# Designing a minibinder against endoribonuclease YbeY

The target is endoribonuclease YbeY from Alphaproteobacteria.

Target sequence: MNAVDLIVEDDAWSSLAGKTRLVEEAISAACKELPDRTPGVVAILLGGDEGVASMNAQFRGKAGATNVLSFPAGEHADNHLGDIALAHGVIQREAEDRDIALADHLRHLIIHGFLHLQGFDHQQDDEAEVMEAIERRALARLGVADPYPNEDPGPGPHSE

Starting binder sequence: DEEEEFIALAKNYDDSEEVLKFAFKFFKKNGILDEDVDEGSEKGVRYARFLLRIFEYFIEANN

Here is the predicted structure of the unmutated complex.
Amino acid sequence: MNAVDLIVEDDAWSSLAGKTRLVEEAISAACKELPDRTPGVVAILLGGDEGVASMNAQFRGKAGATNVLSFPAGEHADNHLGDIALAHGVIQREAEDRDIALADHLRHLIIHGFLHLQGFDHQQDDEAEVMEAIERRALARLGVADPYPNEDPGPGPHSE
Amino acid sequence: DEEEEFIALAKNYDDSEEVLKFAFKFFKKNGILDEDVDEGSEKGVRYARFLLRIFEYFIEANN
């Protein structure tokens, strides 16, 4: 399992108990689905919407908050895999809209961000299918429902 | 300009207190950190170091 450096910056996260265990278990579950994972420390920031929006604008050139940002470490970073920033307000609103627990949505987004640090992407359909399959398997280890309920969990759409 | 100064700071990042002090000032000015973050606290320092690491990535990606 990659070592985790958890930073809780926004007070809104105070309502979530067991944050350290939750984050570590999510990373562990993802690692079990990745036989050739890249080692290194994962820093995880539990932040707020304003802070994440500032990072998004400053480092991605994009406006507004998003639920999760992933920043892979540079090739010269010693023992550091990368950094993940999570926006409480966006994540809470998404969980409410989907009628799922905040903790479960957070678990998914941590795994999602971690897969980006491992070099996965979802800009094309085939990449998205690989990444989503790993996410589903990792979440299943945690007892978390499939986060992609409107998609066929099998070999994909019947566009074969 | 501020972005050029920040890039130069990030390229020289070494966990020194002086680098962290400039990072706090810059991040507070740009709304990334709340103005009342305690620069002497472990929480504040860890957050500033988090931000400095992602600036290092940003510089490498643009080289």

Every structure here, and every verdict on what a mutation does to binding, comes from computation rather than measurement.

## Y57->R/F58->W

What happens when two aromatic residues in the binder's third helix become arginine and tryptophan? The mutant ranks better than the starting binder and becomes the working design.

Y57 lay against the target's F71 and P72, whereas R57 hydrogen-bonds to the P72 backbone and reaches along A73 and G74. W58 keeps the old ring's contact with target F59 and adds a hydrogen bond to the backbone of target Q58. Both new side chains offer donors to the target's main chain, which may help, but their shares of the gain cannot be separated here.

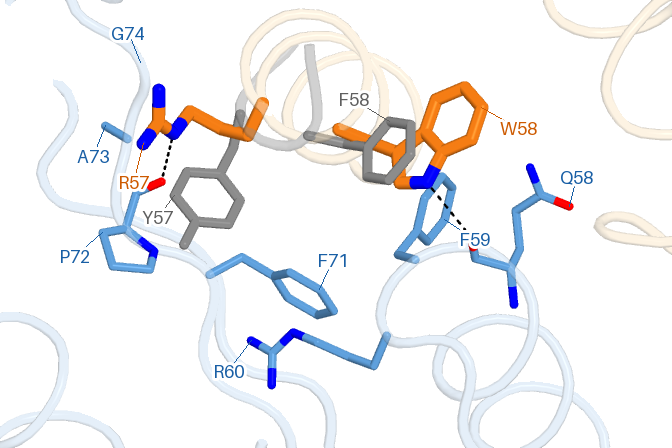
Y57->R/F58->W near target Q58, F59 and F71 to G74, with old side chains gray, new ones orange and target residues blue. Dashes in these pictures mark polar contacts in a single prediction; the discussion ignores those that don't recur across predictions.

## F55->D

Can aspartate replace a phenylalanine in the same helix? This mutant ranks far worse and is dropped.

Binder F55 rests against target F59, and with D55 the complex can no longer be modelled with confidence. The likely trouble is that a short, charged side chain gives up the ring's hydrophobic surface and is costly to shield from water.

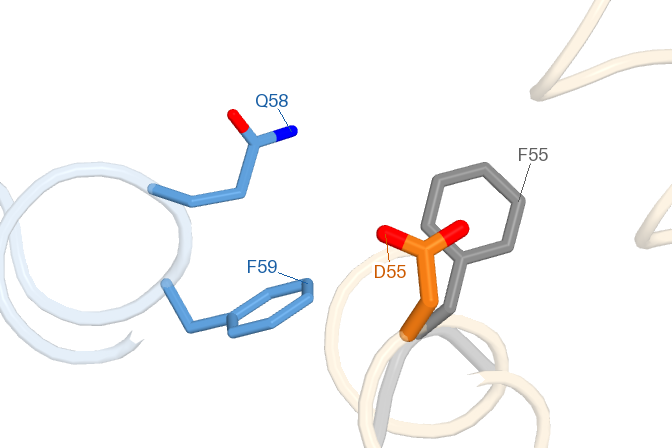
F55->D beside target Q58 and F59.

## I32->Y/R57->I

How does the binder fare with tyrosine in a loop and isoleucine in the third helix? It ranks worse, so the working design stands.

Binder I32 touched target Q58, while R57 bonded to the backbone of target P72 and lay along A73 and G74. The mutant's placement is too uncertain to read new contacts from. Isoleucine cannot make arginine's side-chain hydrogen bond, and tyrosine may be too bulky for the loop, so either could be responsible.

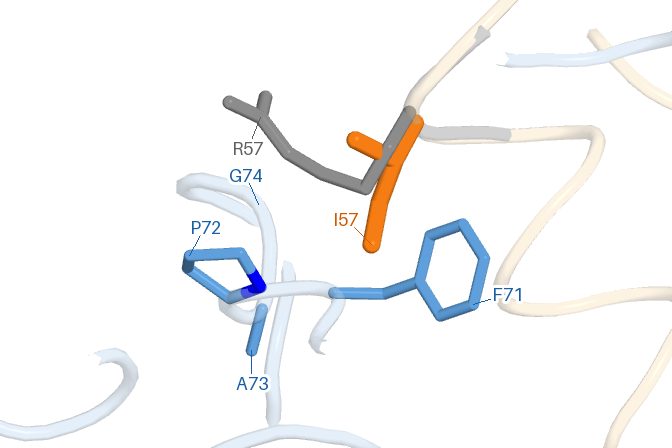
R57->I beside target F71, P72, A73 and G74.

## K43->E/L51->V

What comes of reversing one charge and shortening one hydrophobic side chain in the third helix? The modelled interface improves, and both mutations are carried forward.

Binder K43 lay against target E9 and hydrogen-bonded to its backbone, while E43 only grazes target V8. At binder position 51, leucine met target M55, but valine meets F59. Binder F50 also loses contact with target I84. These contacts do not readily explain the gain. Valine may fit the hydrophobic patch better, though it is never tested alone.

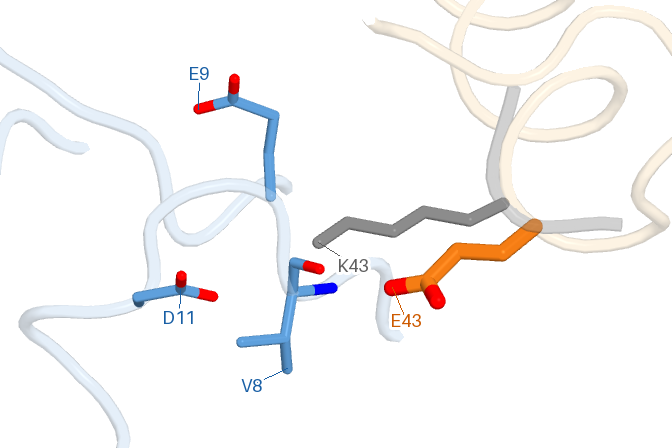
K43->E near target V8, E9 and D11.

## G31->A/F55->P

Will the binder accept alanine for a loop glycine together with proline in the third helix? The pair is predicted to diminish binding sharply and is discarded.

The backbone of binder G31 hydrogen-bonded to target S54, and F55 sat against target F59. No reliable arrangement emerges for the mutant. Proline removes the ring and tends to disrupt a helix, while alanine may forbid a backbone shape that glycine allows. The earlier F55->D result makes position 55 a suspect without clearing position 31.

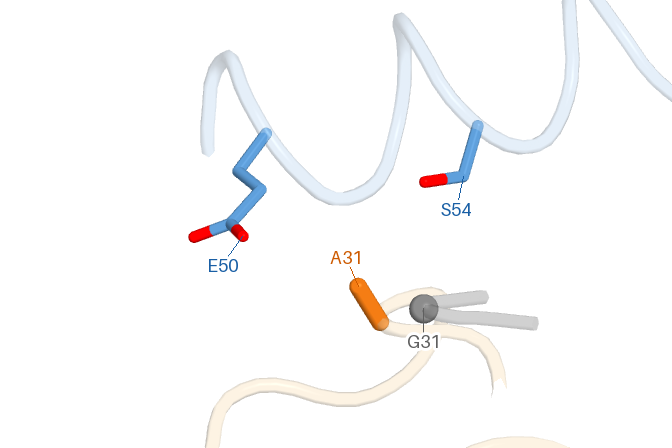
G31->A near target E50 and S54.

## N30->L/D34->K

What do leucine in the second helix and lysine in the following loop bring? This mutant is predicted to bind more tightly and takes over as the working design.

Binder N30 had no lasting contact with the target, but L30 leans on target Q58 and makes a backbone hydrogen bond to S54. D34 only brushed target E9, an acid beside an acid, whereas K34 forms salt bridges with E9 and D10. Binder I32 also shifts from target Q58 onto M55 and F59. Better charge matching and closer packing are both plausible contributors.

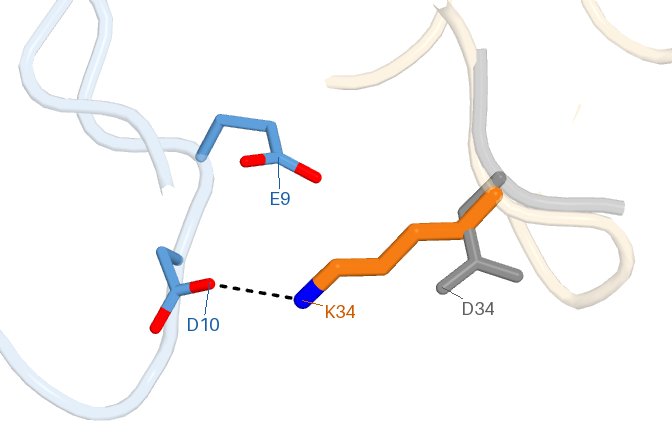
D34->K beside target E9 and D10.

## R57->Y

Does it matter if position 57 returns to tyrosine? The mutant ranks about the same, and the working design keeps arginine.

By now binder R57 hydrogen-bonds to the backbone of target F71 and P72, touches A73 and forms a salt bridge with D83. Y57 instead spreads over target A73, G74, A77 and H80. Broad packing apparently makes up for the lost polar bonds. This hints that W58 mattered in the first mutant, although the binder has changed since then.

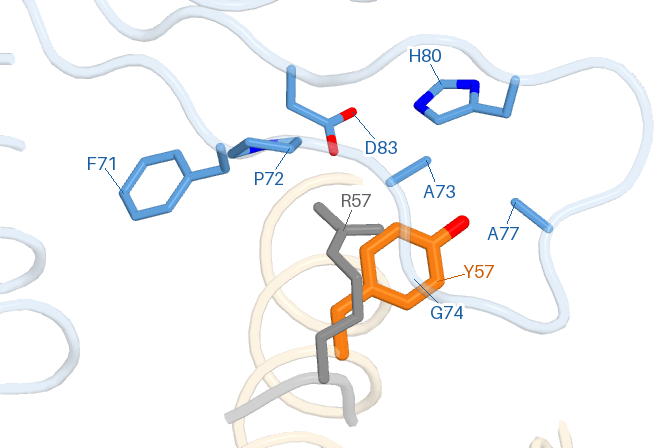
R57->Y among target F71 to G74, A77, H80 and D83.

## R46->F

Could an aromatic ring also stand in for this arginine of the third helix? Here the modelled interface deteriorates, and R46 stays.

Binder R46 forms a salt bridge with target D5, hydrogen-bonds to the L6 backbone and lies against I7. F46 still touches D5 and I7 but makes neither polar bond, and binder F50 loses its own contact with I7. This target strand seems to reward charge and hydrogen bonding, which a plain ring cannot supply.

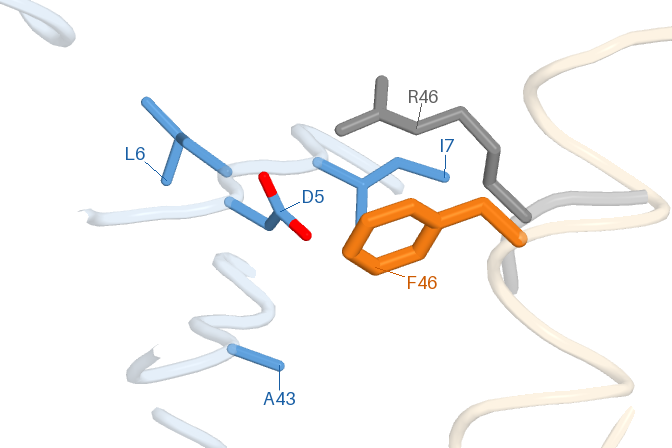
R46->F beside target D5, L6, I7 and A43.

## L9->R

What is the effect of arginine in place of a leucine in the first helix? It is predicted to boost binding, and R9 joins the working design.

Neither side chain holds a steady contact with the target. The new contact appears elsewhere, between binder Y13 and target H76. The effect may be indirect, through a shift of the first helix or a less negative binder facing an acidic target, but the contacts do not settle it.

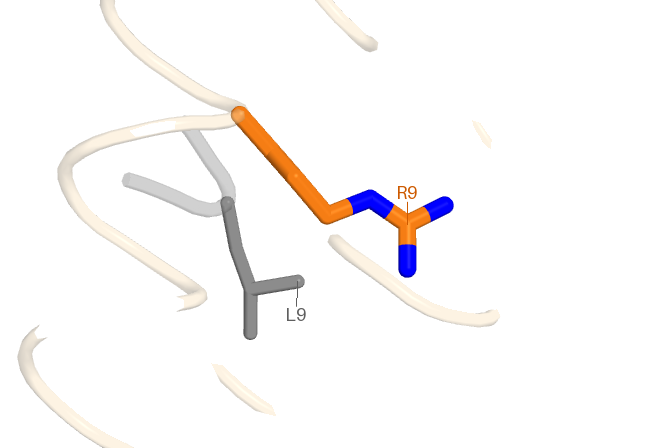
L9->R, with no target residue near enough to be drawn.

## R53->N/E60->K

How do asparagine and lysine perform in the later turns of the third helix? Predicted binding is essentially unchanged, and neither mutation is adopted.

Binder R53 lies against target H80, hydrogen-bonds to it and forms a salt bridge with D83. The shorter N53 scarcely reaches either. Binder E60 only skimmed target H76, and K60 has no persistent partner. Either the bonds of R53 are worth less than they appear, or the charge reversal at position 60 offsets their loss.

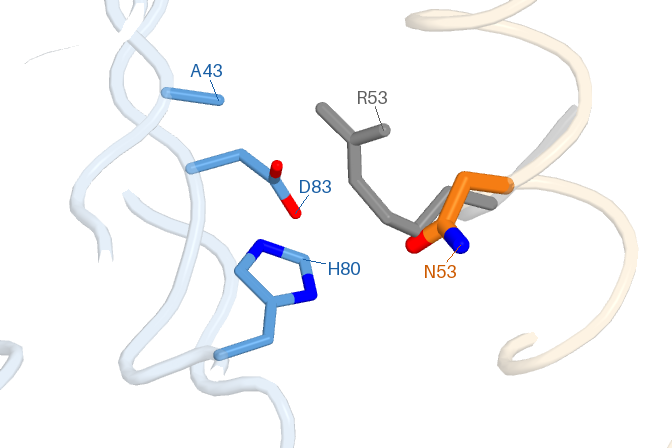
R53->N near target A43, H80 and D83.

## F50->Y

How much difference can a hydroxyl group make in the middle of the third helix? The mutant ranks far worse, so phenylalanine remains.

Binder F50 sits among target I7, A43, L45, D83 and A85. Y50 keeps most of those neighbours and adds hydrogen bonds to the backbone of I84 and A85, while binder Y13 loses target H76. New hydrogen bonds need not be a net gain. In this largely nonpolar pocket, they probably fail to repay the cost of stripping water from the hydroxyl and making room for it.

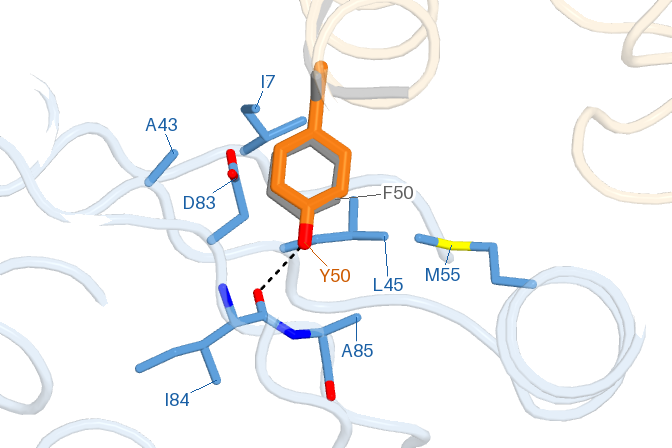
F50->Y among target I7, A43, L45, M55, D83, I84 and A85.

## Y47->A

What follows from cutting a tyrosine in the third helix down to alanine? The binder is predicted to bind more tightly, and the working design takes on A47.

Binder Y47 pressed against target E9 and L45, while A47 makes only glancing contact with these and I7. Elsewhere, binder L30 regains its backbone hydrogen bond to target S54, and I32 returns to Q58. Binder K34 gives up its salt bridge with target E9 but packs against D10. Removing the ring may let the neighbouring loop settle more comfortably onto the target.

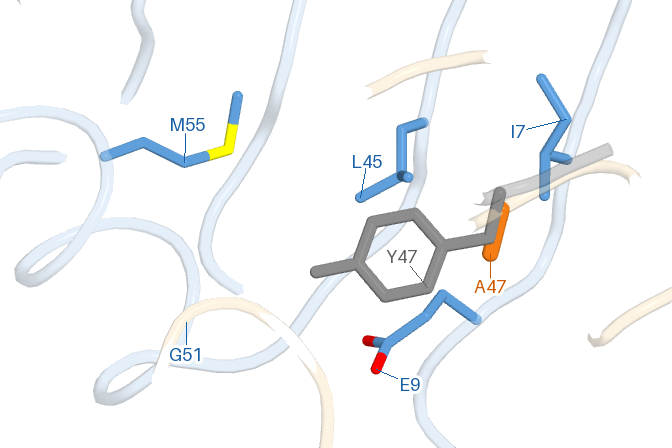
Y47->A near target I7, E9, L45, G51 and M55.

## E3->R

Does a charge reversal near the start of the first helix make a difference? The mutant ranks worse and is set aside.

Binder E3 had no regular partner on the target, and R3 merely brushes target Q58, which does not explain the decline. Acidic residues often stabilize the start of a helix, so the cost may lie within the binder. Adding positive charge is evidently no general recipe.

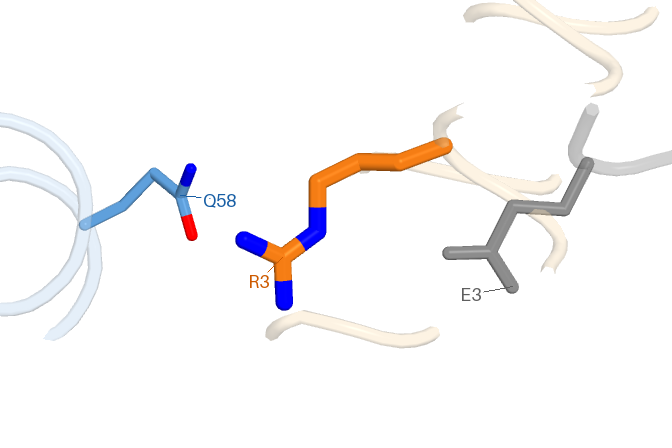
E3->R near target Q58, with the old binder laid onto the new pose.

## D15->G/V19->T

What about glycine in the first loop with threonine in the second helix? Weaker binding is predicted, and the working design is unchanged.

Neither position contacts the target consistently, before or after, yet binder I32 loses its contact with target Q58. A more flexible loop or a more polar side chain in the helix might loosen the fold, but the mutations cannot be judged separately.

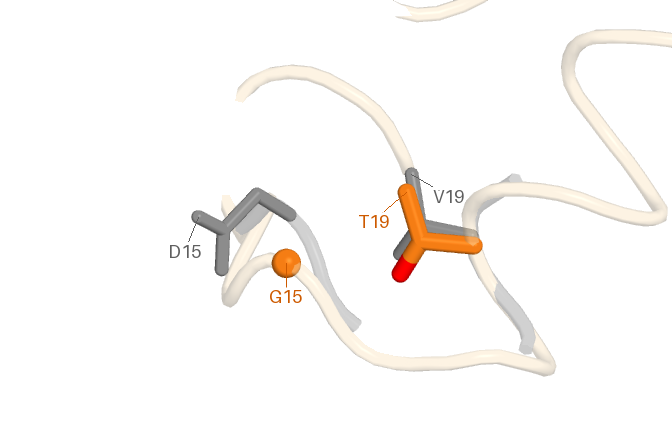
D15->G/V19->T, with no target residue close enough to show.

## F6->L

Can leucine substitute for a phenylalanine in the first helix? The modelled interface deteriorates, so F6 is retained.

Neither residue steadily touches the target, leaving the contacts with no explanation to offer. The larger ring may help hold the binder's helices together.

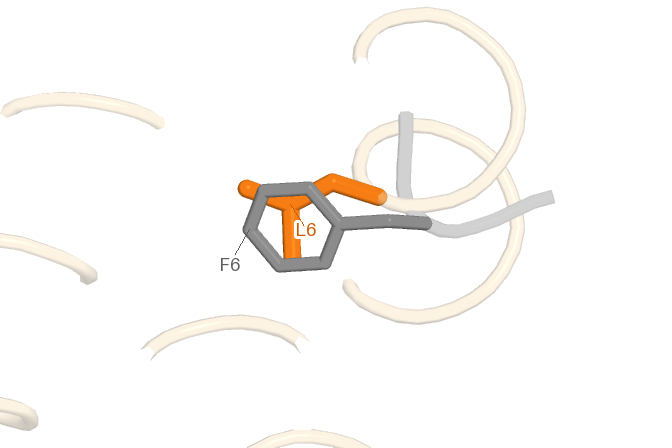
F6->L, with no target residue within drawing range.

## I7->T/K11->L

And what if the first helix receives both a threonine and a leucine? This mutant is predicted to bind more weakly and is not kept.

Again, the old and new side chains all lack stable contacts with the target. Threonine favors helices less than isoleucine does, and leucine removes a charge, but either explanation is conjecture.

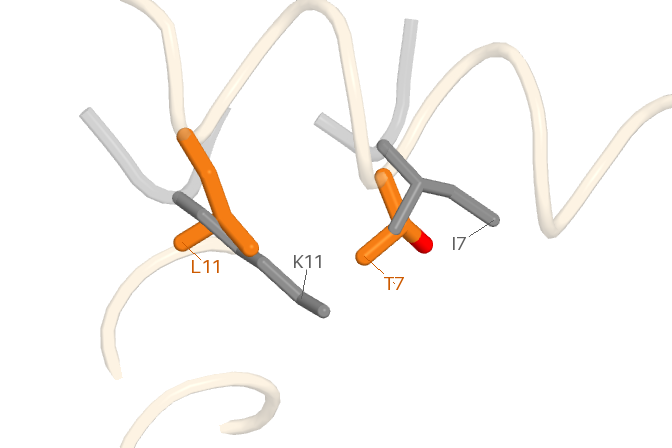
I7->T/K11->L, with no target residue near enough to appear.

## The final design

The best design is the one reached with Y47->A, carrying L9->R/N30->L/D34->K/K43->E/Y47->A/L51->V/Y57->R/F58->W. It ranks far better than the starting binder, and its interface is modelled with confidence.

Final binder sequence: DEEEEFIARAKNYDDSEEVLKFAFKFFKKLGILKEDVDEGSEEGVRAARFVLRIFERWIEANN

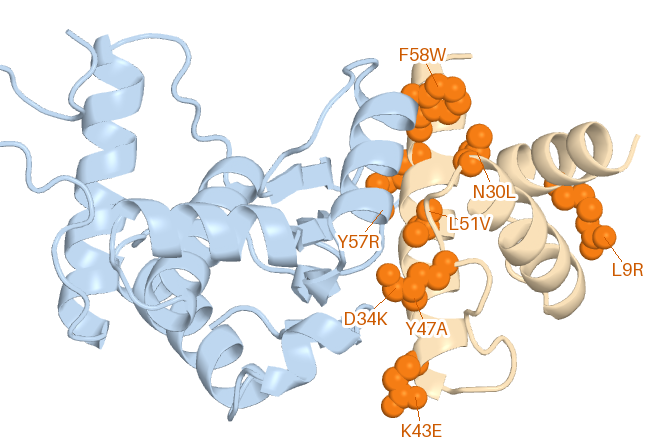
The whole final complex, with the target pale blue, the binder pale orange and side chains that differ from the start as orange spheres.

## What YbeY wants from a binder

The predictions favor a hydrophobic centre, carried mostly by the binder's third helix. Binder F50 fills the pocket around target I7, A43, L45 and A85, where phenylalanine is strongly preferred to tyrosine. Binder I32, V51, I54, F55 and W58 gather around target F59. Beside them, binder L30 and G31 make backbone hydrogen bonds to target S54, and a small residue at binder position 47 does better than tyrosine.

Around that centre, the models favor positive side chains placed next to particular target acids: binder R46 at D5 and, with less direct evidence, K34 at D10. Binder R53 and R57 both pair with target D83, but they appear more negotiable, since tyrosine serves about equally at 57 and asparagine at 53 is tolerated alongside K60.

The predictions argue against a hydroxyl on the ring at binder position 50, a charge or probably a proline at 55, and a plain ring at 46. Positions away from the interface deserve care too: arginine is favored at binder position 9, but the other changes tried in the first helix and just beyond it all diminish predicted binding.